# Mutating a minibinder against a plasmid stabilization protein

The starting design is an 88-residue minibinder that rests its third and fourth helices against a plasmid stabilization protein from Hyphomicrobiales.

Target sequence: MPYELFYSAKALSDLEAILNHVALDSPRQARRWVAAIERRCALLCEFPELGVERSDVSPGLRIFPYRRAVIAYRIQMTRVRIVRVFYGGQDYSVLMEI

Starting design: MSFFNMSRKEFIAMARRLLARLRRRPNGSPEVEAFLEALIDSVGDPEAFRRNFLAFLRAYDAIEPSDEAEEDLEKIIEYFLQERRENQ

Backbone model:
Amino acid sequence: MPYELFYSAKALSDLEAILNHVALDSPRQARRWVAAIERRCALLCEFPELGVERSDVSPGLRIFPYRRAVIAYRIQMTRVRIVRVFYGGQDYSVLMEI
Amino acid sequence: MSFFNMSRKEFIAMARRLLARLRRRPNGSPEVEAFLEALIDSVGDPEAFRRNFLAFLRAYDAIEPSDEAEEDLEKIIEYFLQERRENQ
């Protein structure tokens, strides 16, 4: 049974911010980059344990780094929920706040 | 939205192009090359293909690829996701 992919509202805003930020230099590159991140999110449905568990940051949190992005997600029943997408080397442990 | 639809023959040709690129790297990439060869050889076997895809992806993420290699990787990922969708 495959996992279903869901994006939180904050994760969607993160992707939009990445798109807008990179588009200042190259709109085409921004679209390719966001699409690559989205493909990585889809891979987490095939390999939900691909990311590293960081329950020390927040209960059930998993992190999947991809180049300059860090995809933060949780596994909820048969769903992979993307909770945040951090970009530019941000310290996600501080930004997740518990 | 693109209607991505790569045939198996097209995938094999593209994957062999990436393999040739990896073999020309100054420092070599023997682990990622081996997993890519295994991926190509398993294209008709869904369970082996899935297993080899994960091994390939992990080895690939440990190197610093060129922009051309990244474009090929993204197509390999799209092919994998297409195959998973069609074999459901």

Binder residues F53, L54, I77, F80 and L81 cover a hydrophobic patch around target L43 and F47. Binder E70, E71, E74 and E78 form salt bridges with target arginines, while binder R50 and R84 pair with target E46.

All structures and binding effects described here are computed predictions, not measurements. Each candidate adds mutations to the incumbent, the best design so far, and they carry forward only if it becomes the new incumbent.

## The hydrophobic patch and its charged rim

Q: True or false: would F53R/E78Q cost the binder some predicted binding?

A: True, a great deal, and no reliable bound arrangement emerges. Binder F53 lies against target L43 and F47 in the incumbent, and binder E78 pairs with target R39. Putting a charge into the patch and neutralizing the acid could both contribute.

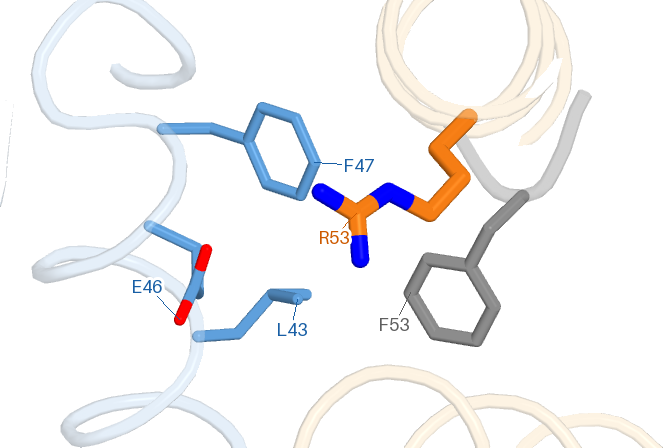
F53R beside target L43, E46 and F47, with the old side chain gray, the new one orange and target residues blue. Each close-up shows one of several predicted models, with close polar atoms joined by dashes; some don't hold up in repeat predictions, and the text doesn't count them.

Q: What impact does E74F/I77P/Q88M have on modelled binding strength?

A: It falls sharply, leaving the binder's placement uncertain. The mutations replace binder E74, which bridges target R39 and R40, binder I77, which touches target R39 and L43, and binder Q88, beside target P2. Proline probably disrupts helix 4, though its effect is not isolated.

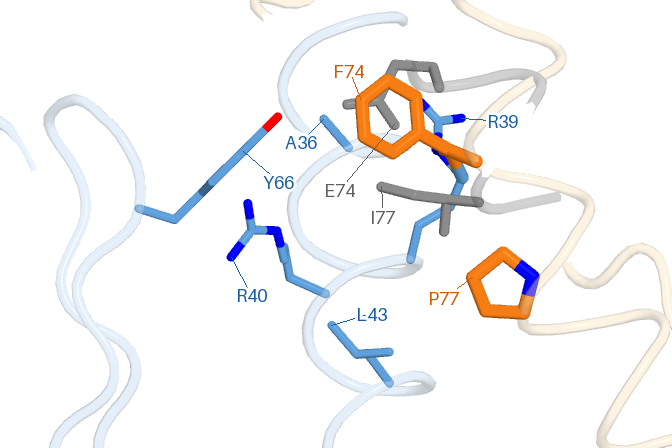
E74F/I77P with target A36, R39, R40, L43 and Y66.

Q: In what direction, if any, does D61E/E70D/E74Y move predicted binding?

A: Downward. Binder E61 gains a salt bridge to target R40, but the shorter D70 lets go of target R67. Binder Y74 still touches target A36 and R39, without glutamate's salt bridges or hydrogen bond to target Y66. The losses seem to outweigh the gain.

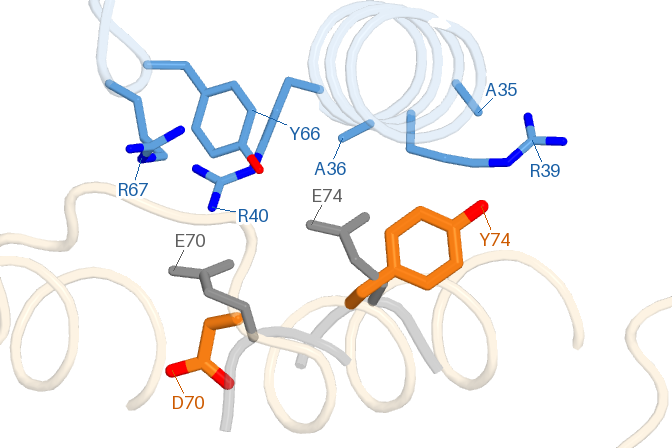
E70D/E74Y with target A36, R39, R40, Y66 and R67.

Q: Is any binding penalty expected from R84Y?

A: Yes, a large one, with no dependable model of the complex. Binder R84 lies along target E46 and pairs with its charge. A rigid aromatic ring may fit poorly where a slender, flexible chain sits.

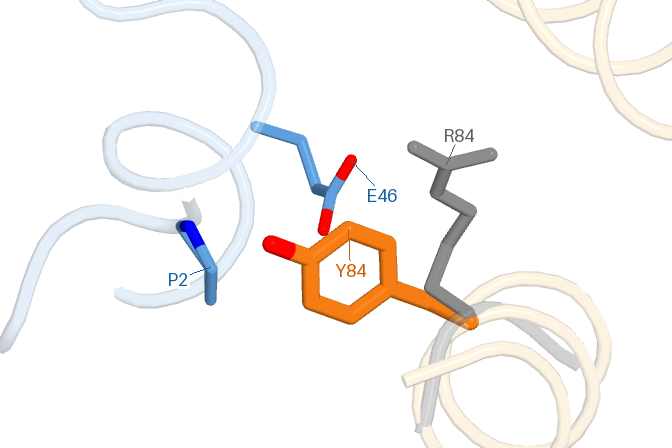
R84Y, laid onto the earlier design's pose, near target P2 and E46.

Q: Is computed binding lower or higher after F53I/I77E/R84H?

A: Much lower, and the binder cannot be placed with confidence. In the incumbent, binder F53 and I77 both cover target L43, and binder R84 pairs with target E46. An acid beside that leucine is plausibly costly, but any of the mutations could contribute.

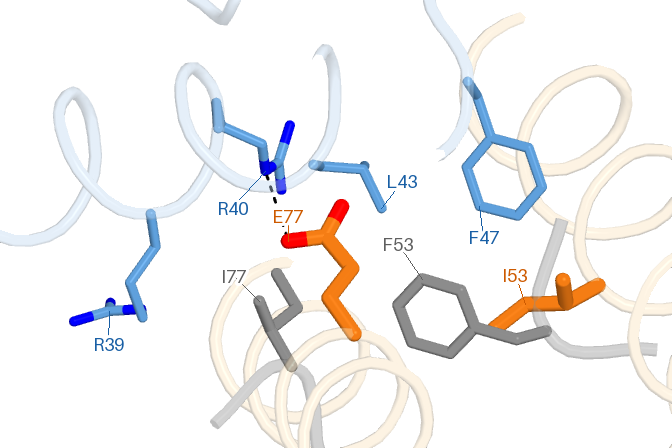
F53I/I77E with target R39, R40, L43 and F47.

Q: Is the target predicted to be held less tightly after R50A/E78D?

A: No, about equally tightly, so the incumbent stays. Binder A50 gives up arginine's salt bridge and hydrogen bond to target E46 and only grazes target F47. Binder D78 keeps the bridge to target R39, while target R40 switches from binder E74 to D61. Binder R50 appears dispensable in this combination.

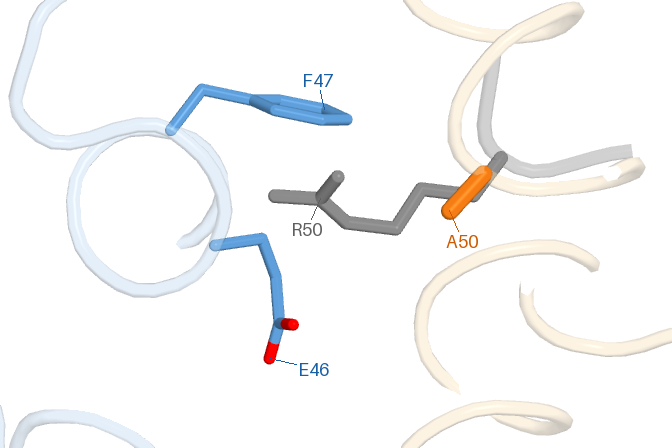
R50A beside target E46 and F47.

## Around target R39 and R40

Q: True or false: would E74M/I77L/Q88L reduce predicted binding?

A: True, severely, and no convincing complex forms in the model. Methionine cannot reproduce binder E74's bridges to target R39 and R40, while the leucines alter side chains that meet target L43 and P2. These contacts do not readily explain so large a drop.

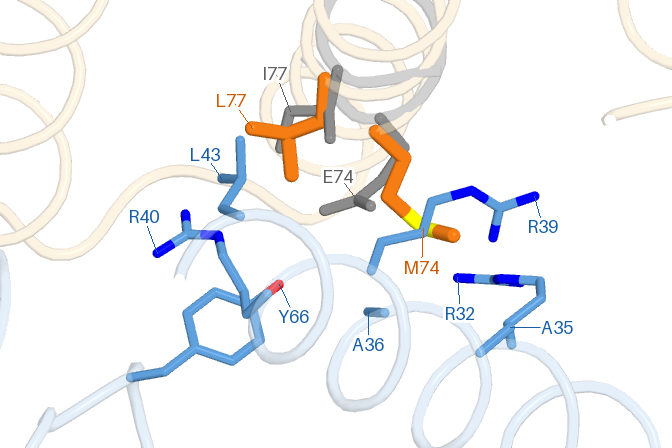
E74M/I77L with target A36, R39, R40, L43 and Y66.

Q: How does D61E affect modelled binding strength?

A: It increases, and this candidate becomes the incumbent. Binder D61 only brushes target F64, whereas E61 forms a salt bridge with target R40. Glutamate's extra methylene probably supplies the reach. This suggests that the earlier D61E/E70D/E74Y setback comes from its other mutations.

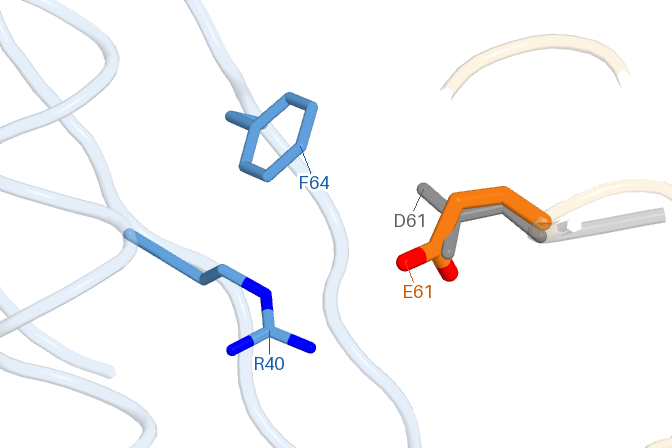
D61E with target R40 and F64.

Q: Which way, if at all, does F53V/E71K/Q88R shift computed binding?

A: Downward. Binder V53 keeps target F47 but no longer reaches L43, and reversing the charge at binder position 71 breaks the bridge to target R32. A new bridge from binder R88 to target E46, and contact between binder L57 and target L43, apparently fail to compensate.

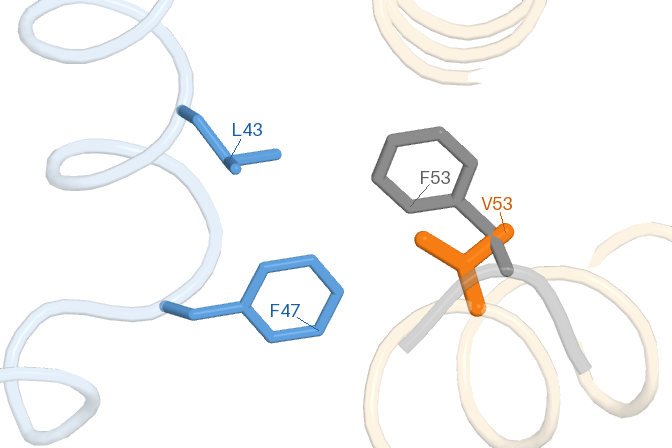
F53V beside target L43 and F47.

Q: Does E74L carry any predicted binding penalty?

A: Yes, it does. Leucine stays against target A36 and R39 but forfeits the bridges to target R39 and R40 and the hydrogen bond to target Y66. Binder E70 picks up target R40, while binder I77 loses target R39. In this setting, the polar losses seem only partly repaid.

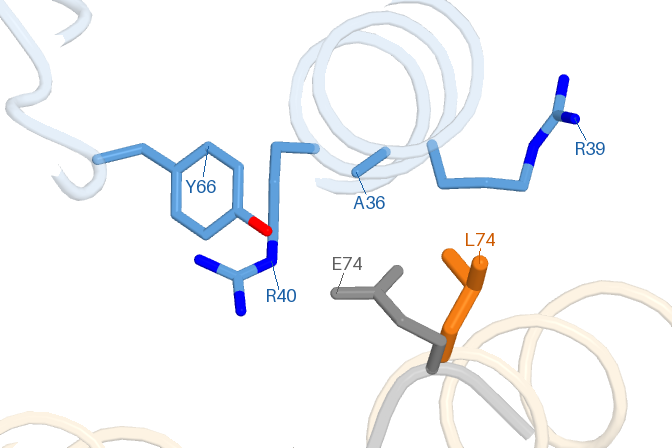
E74L with target A36, R39, R40 and Y66.

Q: Does modelled binding end up lower or higher with E74W/L81F?

A: Far lower, with no trustworthy bound structure. Binder E74's charge is removed, and binder L81, which nestles against target R39, A42 and L43, becomes bulkier. Two aromatic rings may crowd the target helix.

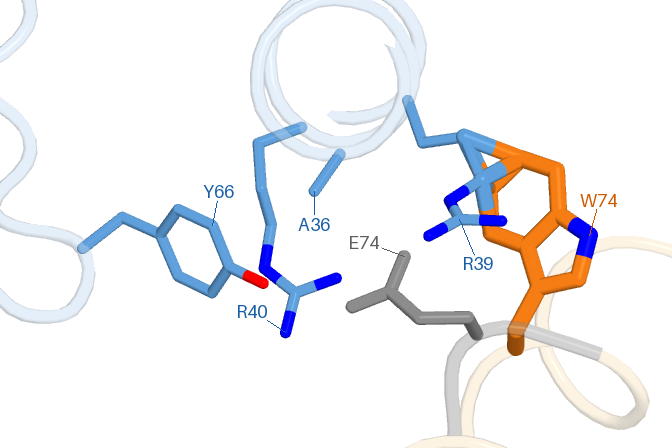
E74W with target A36, R39, R40 and Y66.

## From target F47 to F64 and Y66

Q: Should we expect a looser hold on the target after R50Y/R58W/F80I?

A: Yes, predicted binding weakens. Binder W58 reaches new surface at target G51, V52, F64 and P65. However, binder Y50 loses the polar links to target E46, binder I80 retains only target F47, and binder F53 slips off that ring. Added contact at the edge seems a poor trade for these losses.

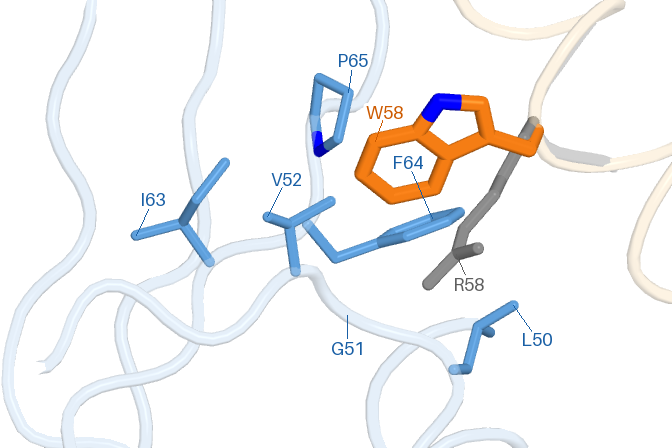
R58W, with the old binder laid onto the new pose, near target L50, G51, V52, F64 and P65.

Q: True or false: would F35R/L57F/E74L sacrifice some predicted binding?

A: False; it gains, and these mutations join D61E in the incumbent. Binder L57 scarcely reaches target L43 and L50, whereas F57 settles against both and against target F64. Binder L74 again touches target A36 and R39, and binder E70 engages target R40 and Y66. Binder position 35 makes no lasting contact before or after.

Since E74L alone is unfavorable, its companions must make the difference. Fuller hydrophobic packing by binder F57 is the likelier cause, although it is not separated from F35R.

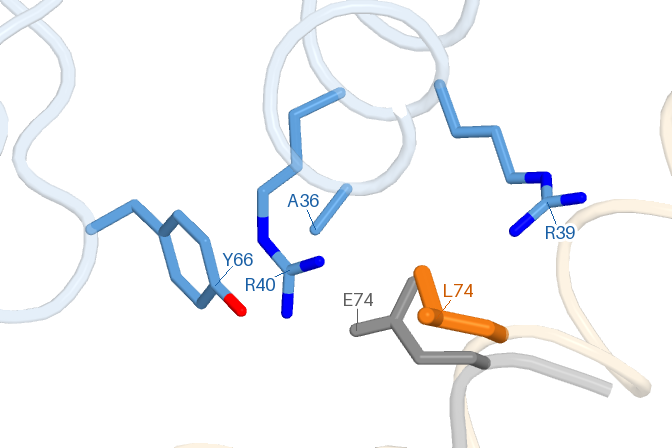
E74L amid target A36, R39, R40 and Y66.

## The outer contacts and the target helix

Q: What does G28E/D72L/Q88R do to computed binding strength?

A: It is essentially unaffected, and the incumbent stays. Binder positions 28 and 72 have no stable target contact in either form, and binder R88 rests on target P2 as the glutamine does.

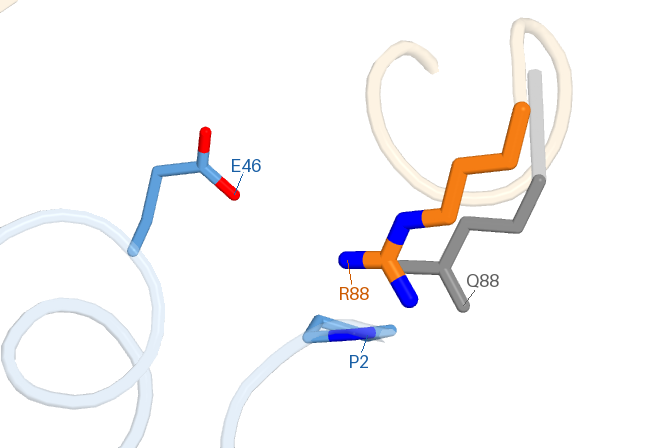
Q88R near target P2 and E46.

Q: In which direction, if any, does E71D take predicted binding?

A: It stays put, and the mutation is not kept. The shorter acid still forms the salt bridge to target R32, suggesting that charge matters more here than length.

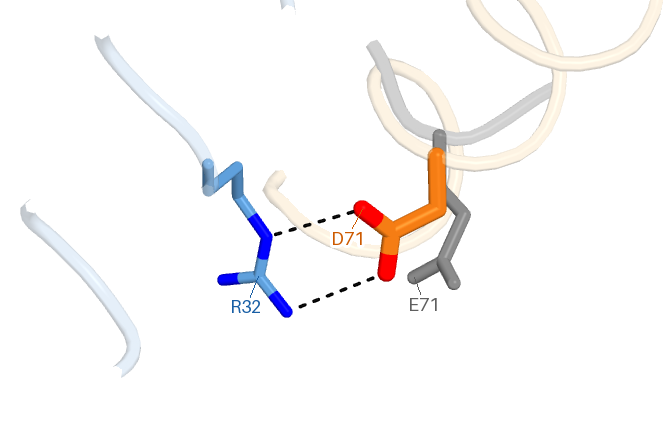
E71D beside target R32.

Q: Any modelled binding penalty from R50L/E70S?

A: Yes, a heavy one, and the binder's position becomes uncertain. In the incumbent, binder R50 holds target E46 and F47, while binder E70 bridges target R40 and hydrogen-bonds to target Y66. The earlier tolerance of R50A points toward E70S, perhaps because that acid matters more once binder E74 is gone, but neither mutation is tested alone.

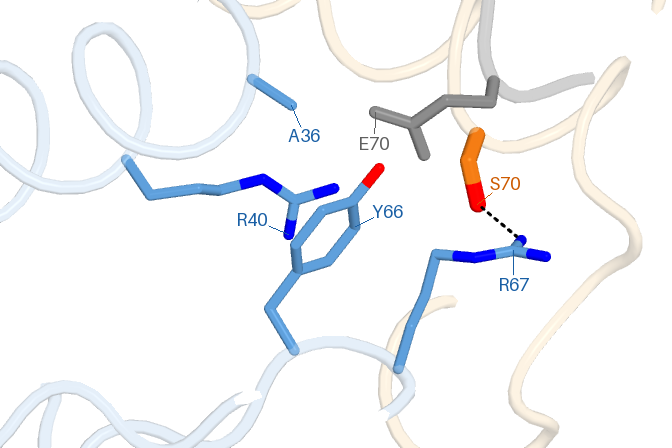
E70S with target A36, R40, Y66 and R67.

Q: Is predicted binding lower or higher after L81E?

A: Much lower. Binder L81 sits against target A42 and L43. Glutamate abandons that packing to pair with target R39, which loses its bridge to binder E78. The likely problem is that hydrophobic contact is spent merely to exchange one salt bridge for another.

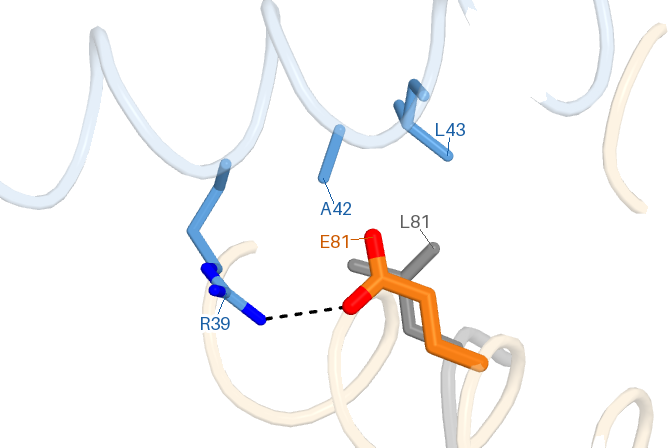
L81E with target R39, A42 and L43.

Q: Will the target be bound less tightly in the model after E71D/E78D?

A: No, more tightly, and both mutations enter the incumbent. Binder D71 and D78 keep their bridges to target R32 and R39, respectively, and binder D67 gains contact with target R32. As E71D alone is neutral, E78D appears to matter, possibly only in combination. The largely unchanged contacts do not clearly explain the gain.

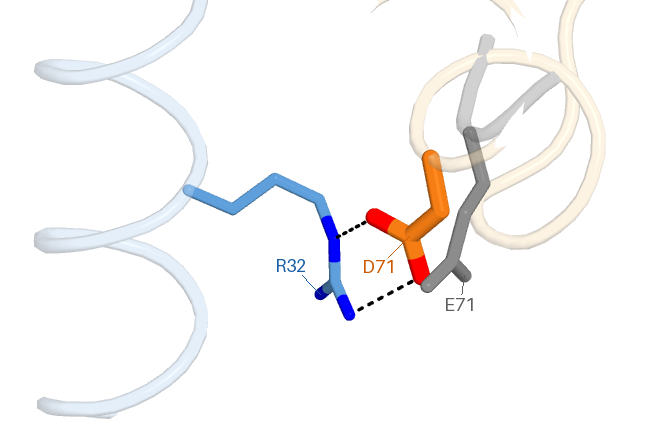
E71D facing target R32.

Q: True or false: would S2E/R84M give up some predicted binding?

A: False; it is retained at about the same level, and the incumbent stays. Binder position 2 hydrogen-bonds to target R39 through its backbone with either side chain. Binder M84 loses the salt bridge but still lies along target E46. This suggests that R84Y suffers more from shape than from lost charge, unless S2E compensates here.

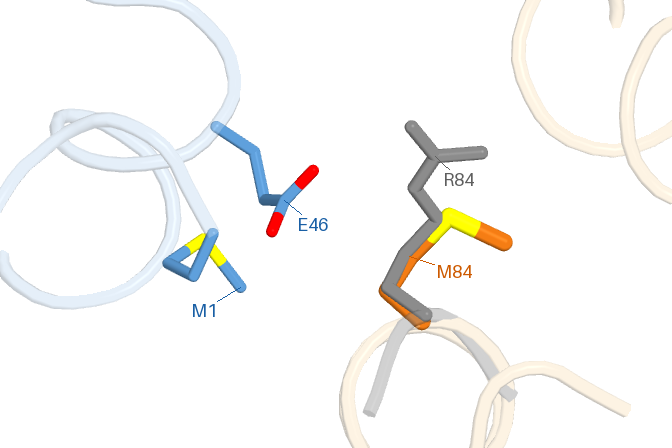
R84M near target M1 and E46.

## The whole interface

The best design carries F35R/L57F/D61E/E71D/E74L/E78D. It is predicted to bind far better than the starting design, with a confidently modelled interface.

Final design: MSFFNMSRKEFIAMARRLLARLRRRPNGSPEVEARLEALIDSVGDPEAFRRNFLAFFRAYEAIEPSDEAEDDLLKIIDYFLQERRENQ

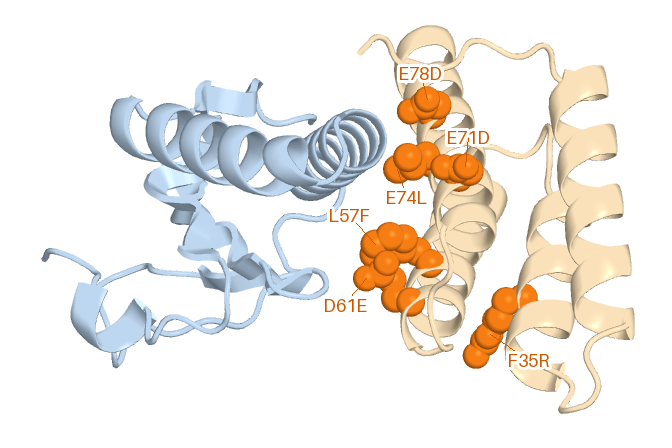
The final complex, with the target pale blue, the binder pale orange and side chains that differ from the start as orange spheres.

The predictions favor a hydrophobic center over target A42, L43 and F47, extended toward target L50 and F64. Phenylalanines at binder positions 53, 57 and 80 supply it, together with aliphatic L54, I77 and L81.

Around that center, they favor acids facing the target's arginines: binder E61 and E70 for target R40, binder D67 and D71 for target R32, and binder D78 for target R39. Binder position 74 suits glutamate, with leucine succeeding only alongside F35R/L57F. Binder R50 and R84 meet target E46, although each charge can be spared in some combinations, and position 84 seems to prefer a long, flexible chain.

The predictions argue against charges in the hydrophobic center and tyrosine at binder position 84. Less certainly, because the mutations come in groups, they also disfavor shrinking binder F53 or F80, proline in helix 4, aromatic rings at position 74, and removing the acids at positions 70 and 71.